A binder for this site has to cover a mostly helical surface on which aromatic and other nonpolar side chains lie among charged ones. Burying the nonpolar groups is favorable, but any polar group buried with them gives up water and needs a new partner. The target is an RNase III domain-containing protein from Aspergillaceae, possibly a single domain of it, and the binder is a 70-residue minibinder with two helices joined by a loop. All complexes here are models, and every binding outcome is a prediction drawn from them.

Target sequence: MIPRYGTYHSLDWRFITFNQYRMEPELECLIGYHFQDRGLMDEALEEVGPGTAGNERLALLGDTILSLMLLRRWYCEGNTTEQGTNLLQAYACNKYLTSRAKALGLQKFIHQRLDLERGVPDHALATMVEAILGAVWLDSEENLRKVNNVMSKISLYPANLNDCT

Starting binder: NPETEEERLRREHREWGREALPEWREMLKEMKAMLKEFAASGEFSKEELAEMRKQYREFEAMVERVAREN

Backbone model:
Amino acid sequence: MIPRYGTYHSLDWRFITFNQYRMEPELECLIGYHFQDRGLMDEALEEVGPGTAGNERLALLGDTILSLMLLRRWYCEGNTTEQGTNLLQAYACNKYLTSRAKALGLQKFIHQRLDLERGVPDHALATMVEAILGAVWLDSEENLRKVNNVMSKISLYPANLNDCT
Amino acid sequence: NPETEEERLRREHREWGREALPEWREMLKEMKAMLKEFAASGEFSKEELAEMRKQYREFEAMVERVAREN
């Protein structure tokens, strides 16, 4: 009986591609956005490592977009500047973003570069949420309506902060 | 005329589904073709092929669910 090289097959590009076909649509369902550039989606899911910045550039962009979207609604509601500052402190912070990522089970989508047994640090989950927003904004050709929908779908807005009309 | 949040979410869900479903159906066709090729090649174990078929069926079920919701 010839031994099977299971680890060899699991590294085969055909095997990897087949696996990604299922995972990518599942993520798109969770966030309510369909990517045209799958490279952007892949980048948003990549943790930093040797030889790669991973998703950190997208996350830096997404951090700004997140704050913008929160403040859009704050501005339309006519709330005070103190309320705006408090909104950002509460909803644009790593703690809140991590809790939303965990509630959605987003940790399972982190790129295979990450070792499963090390666990996913909370900071990496928060960064991935920001990177997803940056990727959606770029992929949609700067369409804030698409970003707004993703933020609603994954509950990044407080319940009492209504959309602009 | 303002939409409610629920109305907006339903509209965005339909719009998203119209964009995603045609491409996901094409991906399913590609996966089915790959499964036929993999099975015919003799390069994969019964267990590996079964796992790939399971992944295909799970994706197919997701596509059907989204289509019903659209």

Each step makes one or more swaps in the working design, the best binder so far, and is judged against it.

The first step swaps M to A at position 31, in the binder's first helix. Computed binding is essentially unchanged, and the working design stays as it is. Methionine lies against the target's F18 and Y21, and alanine still touches both rings, which suggests that a long side chain is unnecessary here.

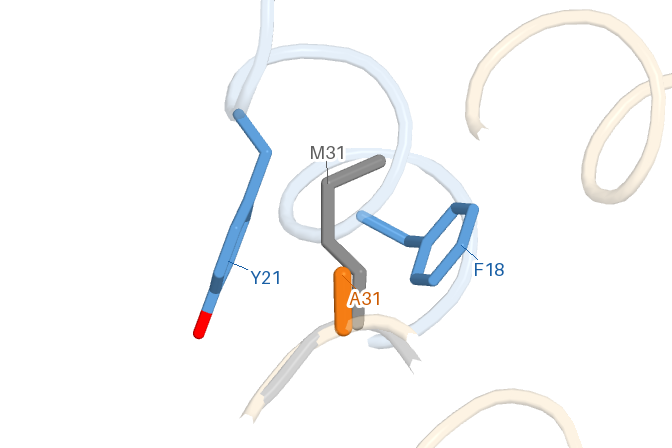
M to A at position 31 beside target F18 and Y21, with the old side chain gray, the new one orange and target residues blue. Only one of the repeated predictions is pictured each time, with dashes for its possible hydrogen bonds; some don't hold up in repeat predictions, and the text doesn't count them.

The next step combines R to H at position 8, in the first helix, with R to Y at position 65, in the second. Predicted affinity is lower, and both are dropped. Arginine 8 forms a salt bridge with target D163 and a hydrogen bond to S152, though it sits near the like-charged R73. The shorter, mostly neutral histidine bonds to target N149 instead. Position 65 loses its faint touch on target C29. Either swap could be responsible.

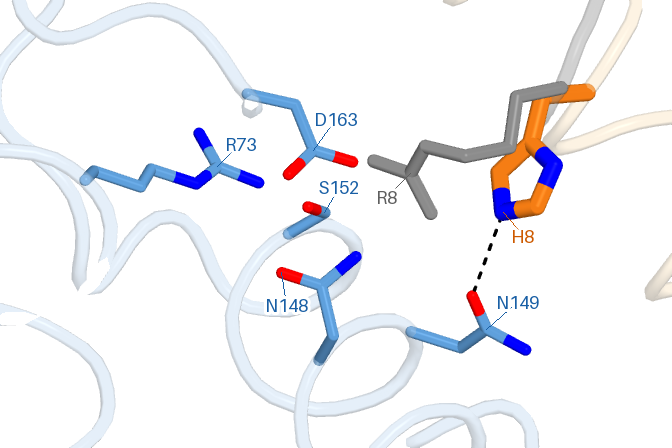
R to H at position 8, with target R73, N149, S152 and D163.

Swapping L to F at position 35 in the first helix and M to Y at position 62 in the second gives a large predicted loss, and the pair is discarded. Leucine rests on target F18, and methionine on P25, E26 and C29. Rigid rings may crowd these places, but the variant has no reliable modelled placement, so its contacts are unknown.

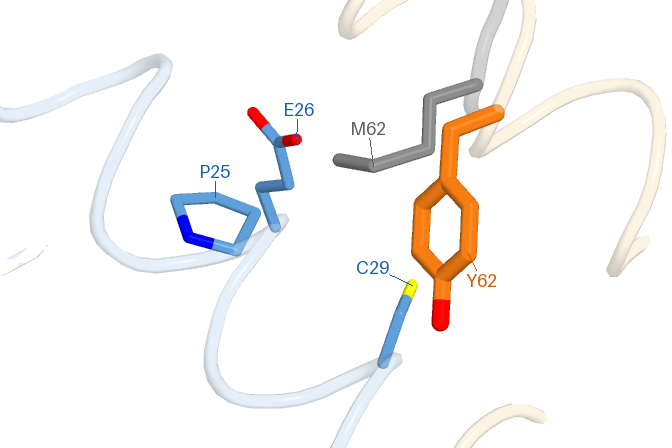
M to Y at position 62, laid onto the earlier design's pose, with target P25, E26 and C29.

With E to R at position 19 in the first helix and M to I at position 52 in the second, computed binding goes down. Neither is kept. Isoleucine preserves methionine's contacts with target F15 and F18, whereas arginine replaces a salt bridge to target K146 with a like charge. Repulsion is a plausible cause, although the branched isoleucine may also fit less well.

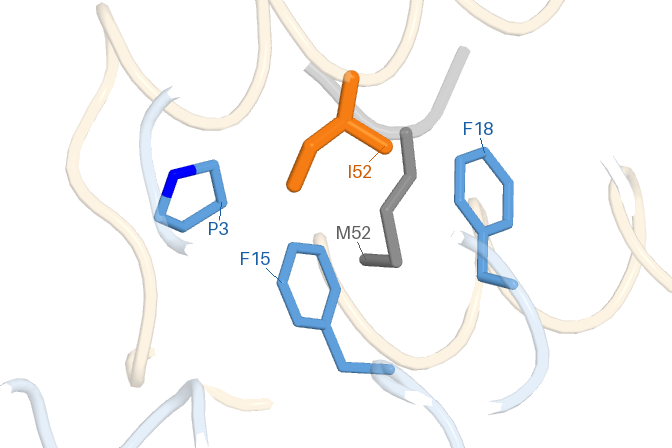
M to I at position 52, with target F15 and F18.

Next come M to N at position 27, in the first helix, and F to W at position 44, in the loop. The modelled interaction gets stronger, and this becomes the working design. Methionine touches target Y21, P25 and R38, while asparagine stays against Y21 and hydrogen-bonds to its backbone. Tryptophan offers a broader ring to phenylalanine's partners, target H9 and F15. Both changes are chemically sensible, and this step cannot separate them.

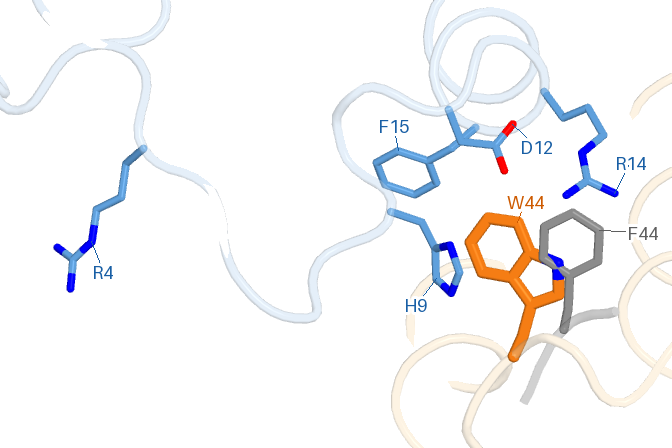
F to W at position 44, with target H9, R14 and F15.

The swaps L to N at position 35, in the first helix, and E to K at position 43, in the loop, leave predicted affinity about level and are not adopted. Asparagine still meets target F18. Lysine gives up the salt bridge to target R14 but keeps a backbone hydrogen bond to H9. Unless the swaps offset each other, that exposed ion pair seems to contribute little.

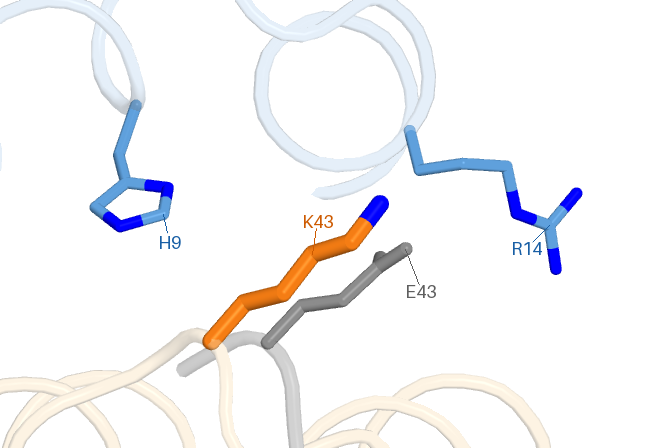
E to K at position 43, with target H9 and R14.

Changing W to K at position 24, in the first helix, sends computed binding sharply down, so tryptophan stays. Its ring covers target P25 and C29 and donates a hydrogen bond to E28. Lysine forms salt bridges with target E24 and E28 but leaves C29, and binder N27 loses its backbone bond. Ion pairs that compete with water apparently cannot replace a broad ring that both packs and bonds.

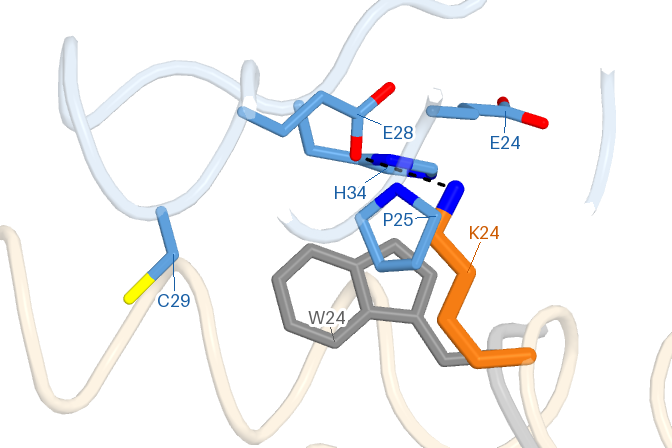
W to K at position 24, with target E24, P25, E28 and C29.

A single swap of R to I at position 8, in the first helix, makes no appreciable difference to predicted affinity, and arginine is retained. Isoleucine only grazes target D163, so the salt bridge there appears dispensable. Its removal is therefore unlikely to explain the earlier result with histidine.

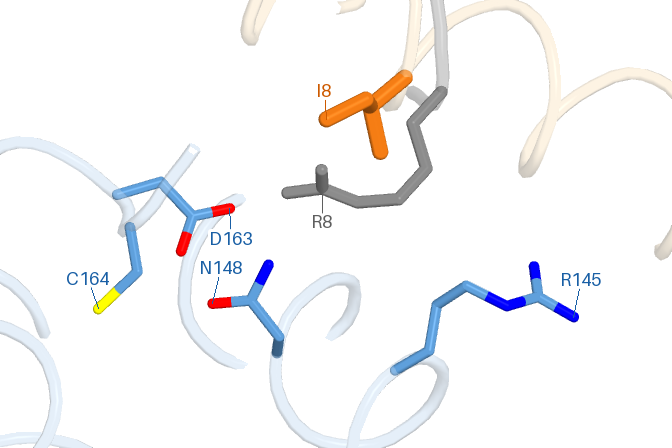
R to I at position 8, with target R145, N148 and D163.

Pairing M to V at position 31 in the first helix with W to E at position 44 in the loop brings a predicted loss, and both are set aside. Valine keeps target F18 and Y21 but misses R22, which methionine now reaches. Glutamate keeps target F15 but loses H9, and binder E43 loses its bond to H9 as well. Because position 31 tolerated alanine, suspicion falls on the missing loop ring, though valine is also a poorer helix former.

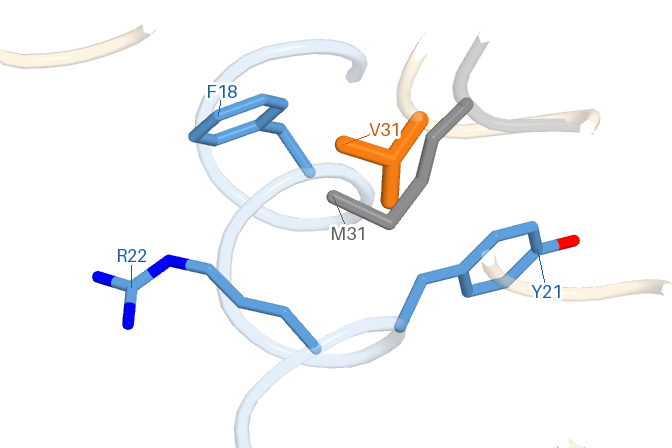
M to V at position 31, with target F18, Y21 and R22.

The following step makes A to E at position 40, late in the first helix, and N to Q at position 70, the binder's C-terminus. Computed binding goes up, and both enter the working design. Neither position touches the target steadily before or after. Binder R8 regains a hydrogen bond to target S152, but the contacts do not really explain the gain.

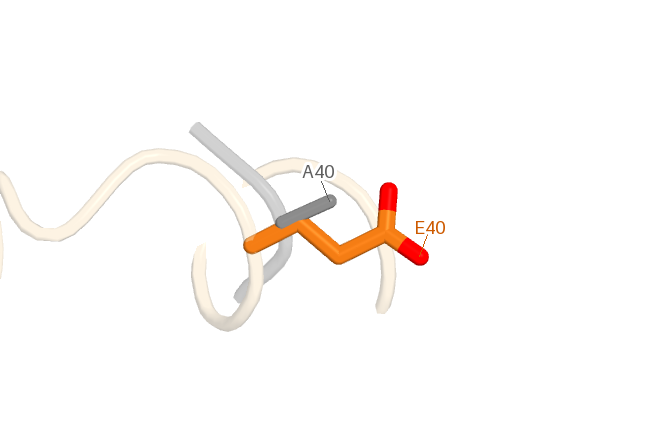
A to E at position 40, with no target residue close enough to draw.

With N to D at position 27 and E to D at position 30, both in the first helix, the modelled interaction gets much weaker. The working design is unchanged. Both aspartates touch target Y21, but the hydrogen bond from position 27 to its backbone disappears. Asparagine's amide can donate a hydrogen bond and a charged aspartate cannot, which may account for the loss, although the shortening at position 30 could contribute.

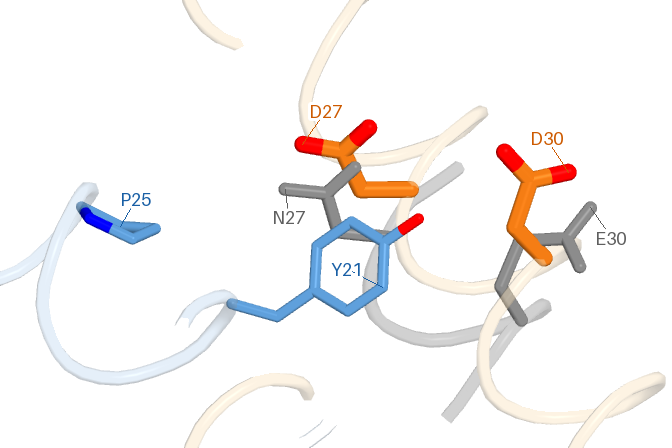
N to D at position 27 and E to D at position 30, with target Y21 and P25.

Predicted affinity is lower after E to S at position 12, in the first helix, and E to T at position 43, in the loop, so neither carries forward. Serine hydrogen-bonds to target N149 but gives up glutamate's salt bridge to K146, and binder E15 loses its bridge to the same lysine. Threonine loses both target H9 and R14. Since position 43 previously managed without its salt bridge, the missing H9 bond or the unpaired K146 is the likelier cause.

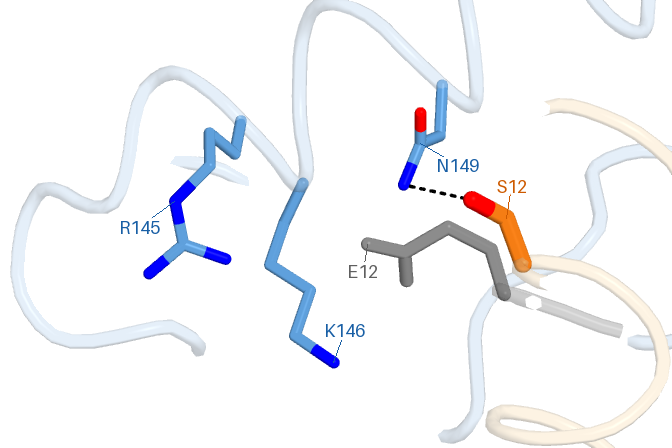
E to S at position 12, with target R145, K146 and N149.

Another step joins M to I at position 34, in the first helix, to F to W at position 59, in the second. The result is a large predicted loss, and the pair is rejected. Isoleucine retains target R14, T17 and F18 but falls short of Y21. Phenylalanine sits on target R22 and P25, whereas tryptophan leaves P25 for M23 and E26 and bonds to the R22 backbone. Binder N27 also loses its backbone bond, suggesting that one or both swaps disturb the fit around target Y21.

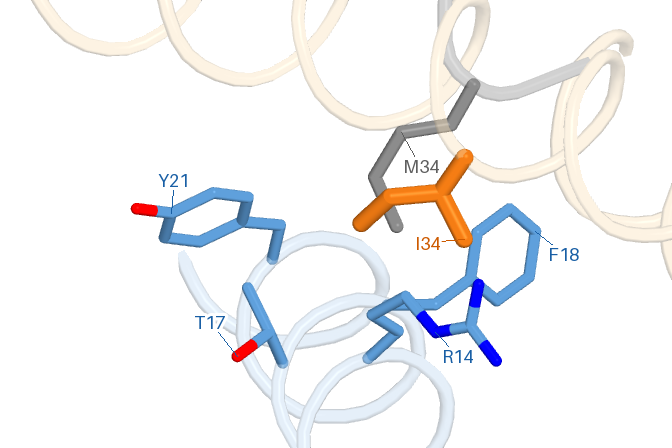
M to I at position 34, with target R14, T17, F18 and Y21.

Computed binding falls steeply with E to K at position 15, in the first helix, and F to Y at position 59, in the second. Both are dropped. Lysine puts a positive charge beside target K146 in place of a salt bridge. Tyrosine keeps target R22 and P25 and adds Y21, while binder N27 loses its bond to that residue. Repulsion, a disturbed fit or both could be at work.

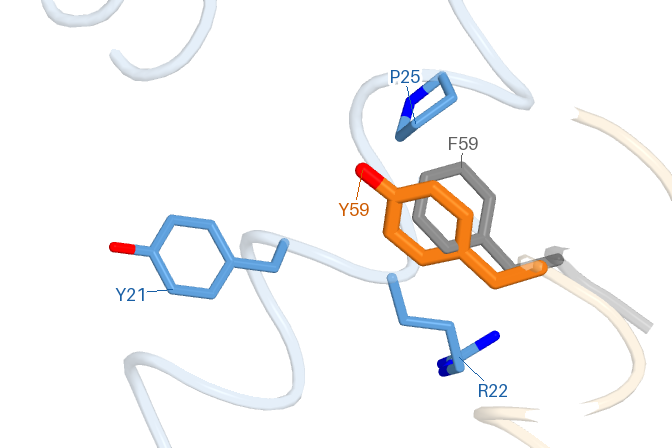
F to Y at position 59, with target Y21, R22 and P25.

Swapping N to M at position 27 restores the original first-helix residue. Predicted affinity is much lower, and asparagine remains. Methionine lies against target Y21 and P25 but cannot make the hydrogen bond to the Y21 backbone. With tryptophan 44 still present, this isolates the value of asparagine and suggests that its polar contact matters more than extra nonpolar surface.

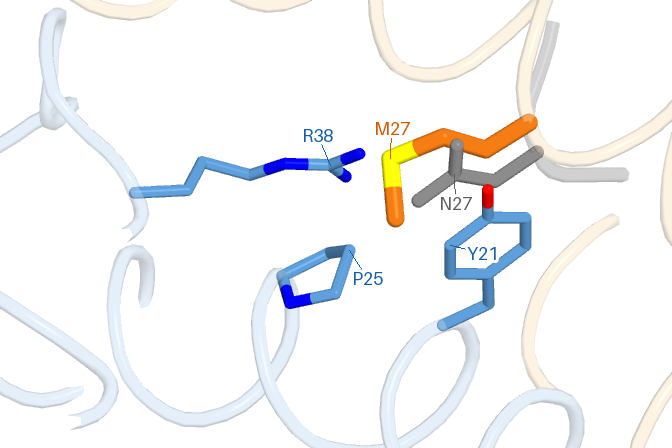
N to M at position 27, with target Y21, P25 and R38.

Made alone, F to Y at position 59 in the second helix causes a large predicted loss and is not kept. The ring shifts from target R22 and P25 to Y21 and P25, and binder N27 again loses its backbone bond. One added hydroxyl is thus enough, probably because it finds no room or partner. The earlier loss with tyrosine therefore says little about lysine 15.

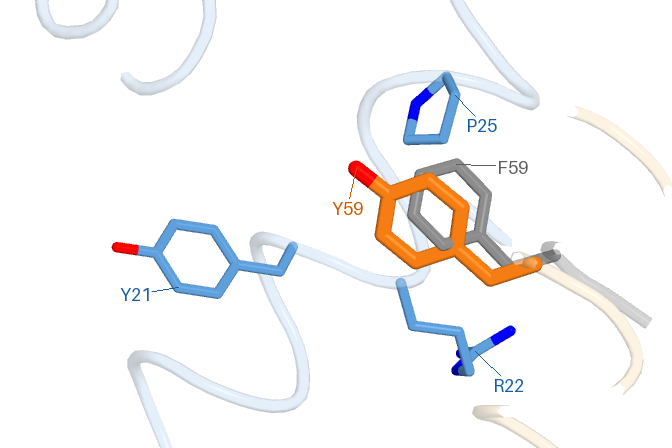
F to Y at position 59, with target Y21, R22 and P25.

The combination of E to S at position 19, in the first helix, and F to E at position 59, in the second, makes the modelled interaction far weaker and is discarded. No dependable placement emerges, so any explanation is tentative. Glutamate 19 only brushes target H34 and Q36 in the working design, which points toward the replacement of the ring on target R22 and P25 by a charged group.

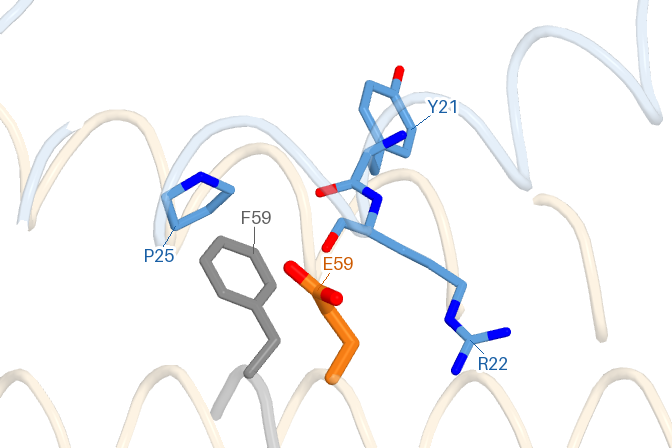
F to E at position 59, with target Y21, R22 and P25.

Changing W to M at position 16, in the first helix, yields a predicted gain, and the swap joins the working design. Tryptophan contacts target C29 and G32. Methionine lies along G32, Y33 and H34, and binder H13 gains a hydrogen bond to target K153. Tryptophan reaches Y33 and H34 in some other models too, so the benefit may lie in how comfortably a flexible chain follows this loop.

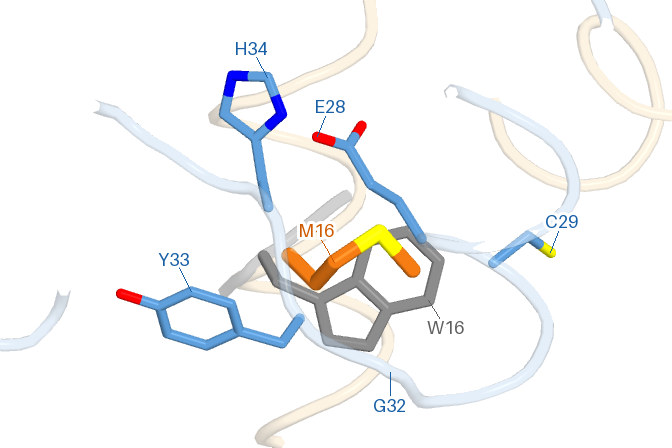
W to M at position 16, with target C29, G32, Y33 and H34.

This is the best design overall. It carries M16, N27, E40, W44 and Q70, its interface is modelled with confidence, and its predicted affinity is much higher than at the start.

Final binder: NPETEEERLRREHREMGREALPEWRENLKEMKAMLKEFAESGEWSKEELAEMRKQYREFEAMVERVAREQ

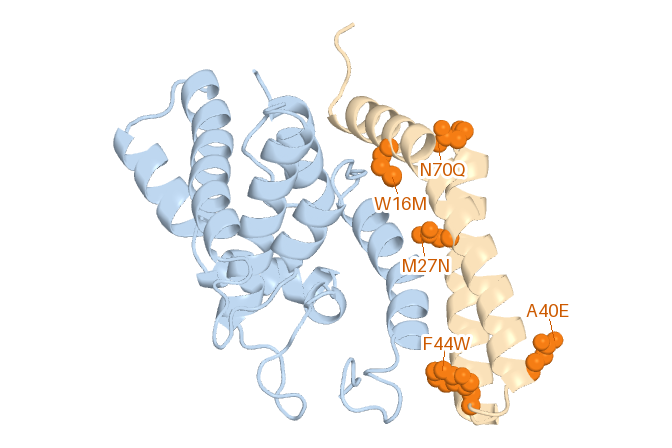
The final complex, with the target pale blue, the binder pale orange and the side chains that differ from the start as orange spheres.

The predictions favor a closely fitted center around target Y21, R22, P25 and C29. The clearest preferences in the binder are tryptophan at 24, to cover P25 and C29 and bond to E28, asparagine at 27, to bond to the Y21 backbone, and phenylalanine at 59, against R22 and P25. Flexible methionine is preferred to tryptophan at 16, along the target's G32 to H34 loop.

Paired swaps give weaker support for an aromatic ring at binder position 44, against target H9 and F15, for methionines at 34, 52 and 62, and for acidic residues at 12 and 15 near target K146. Binder positions 8 and 31 appear more forgiving, and E40 and Q70 help as a pair for reasons that remain unclear. The models argue against trading the ring at 24 for a charge, removing the hydrogen-bond donor at 27, or making the ring at 59 larger or more polar, and they suggest caution with positive charges facing target K146.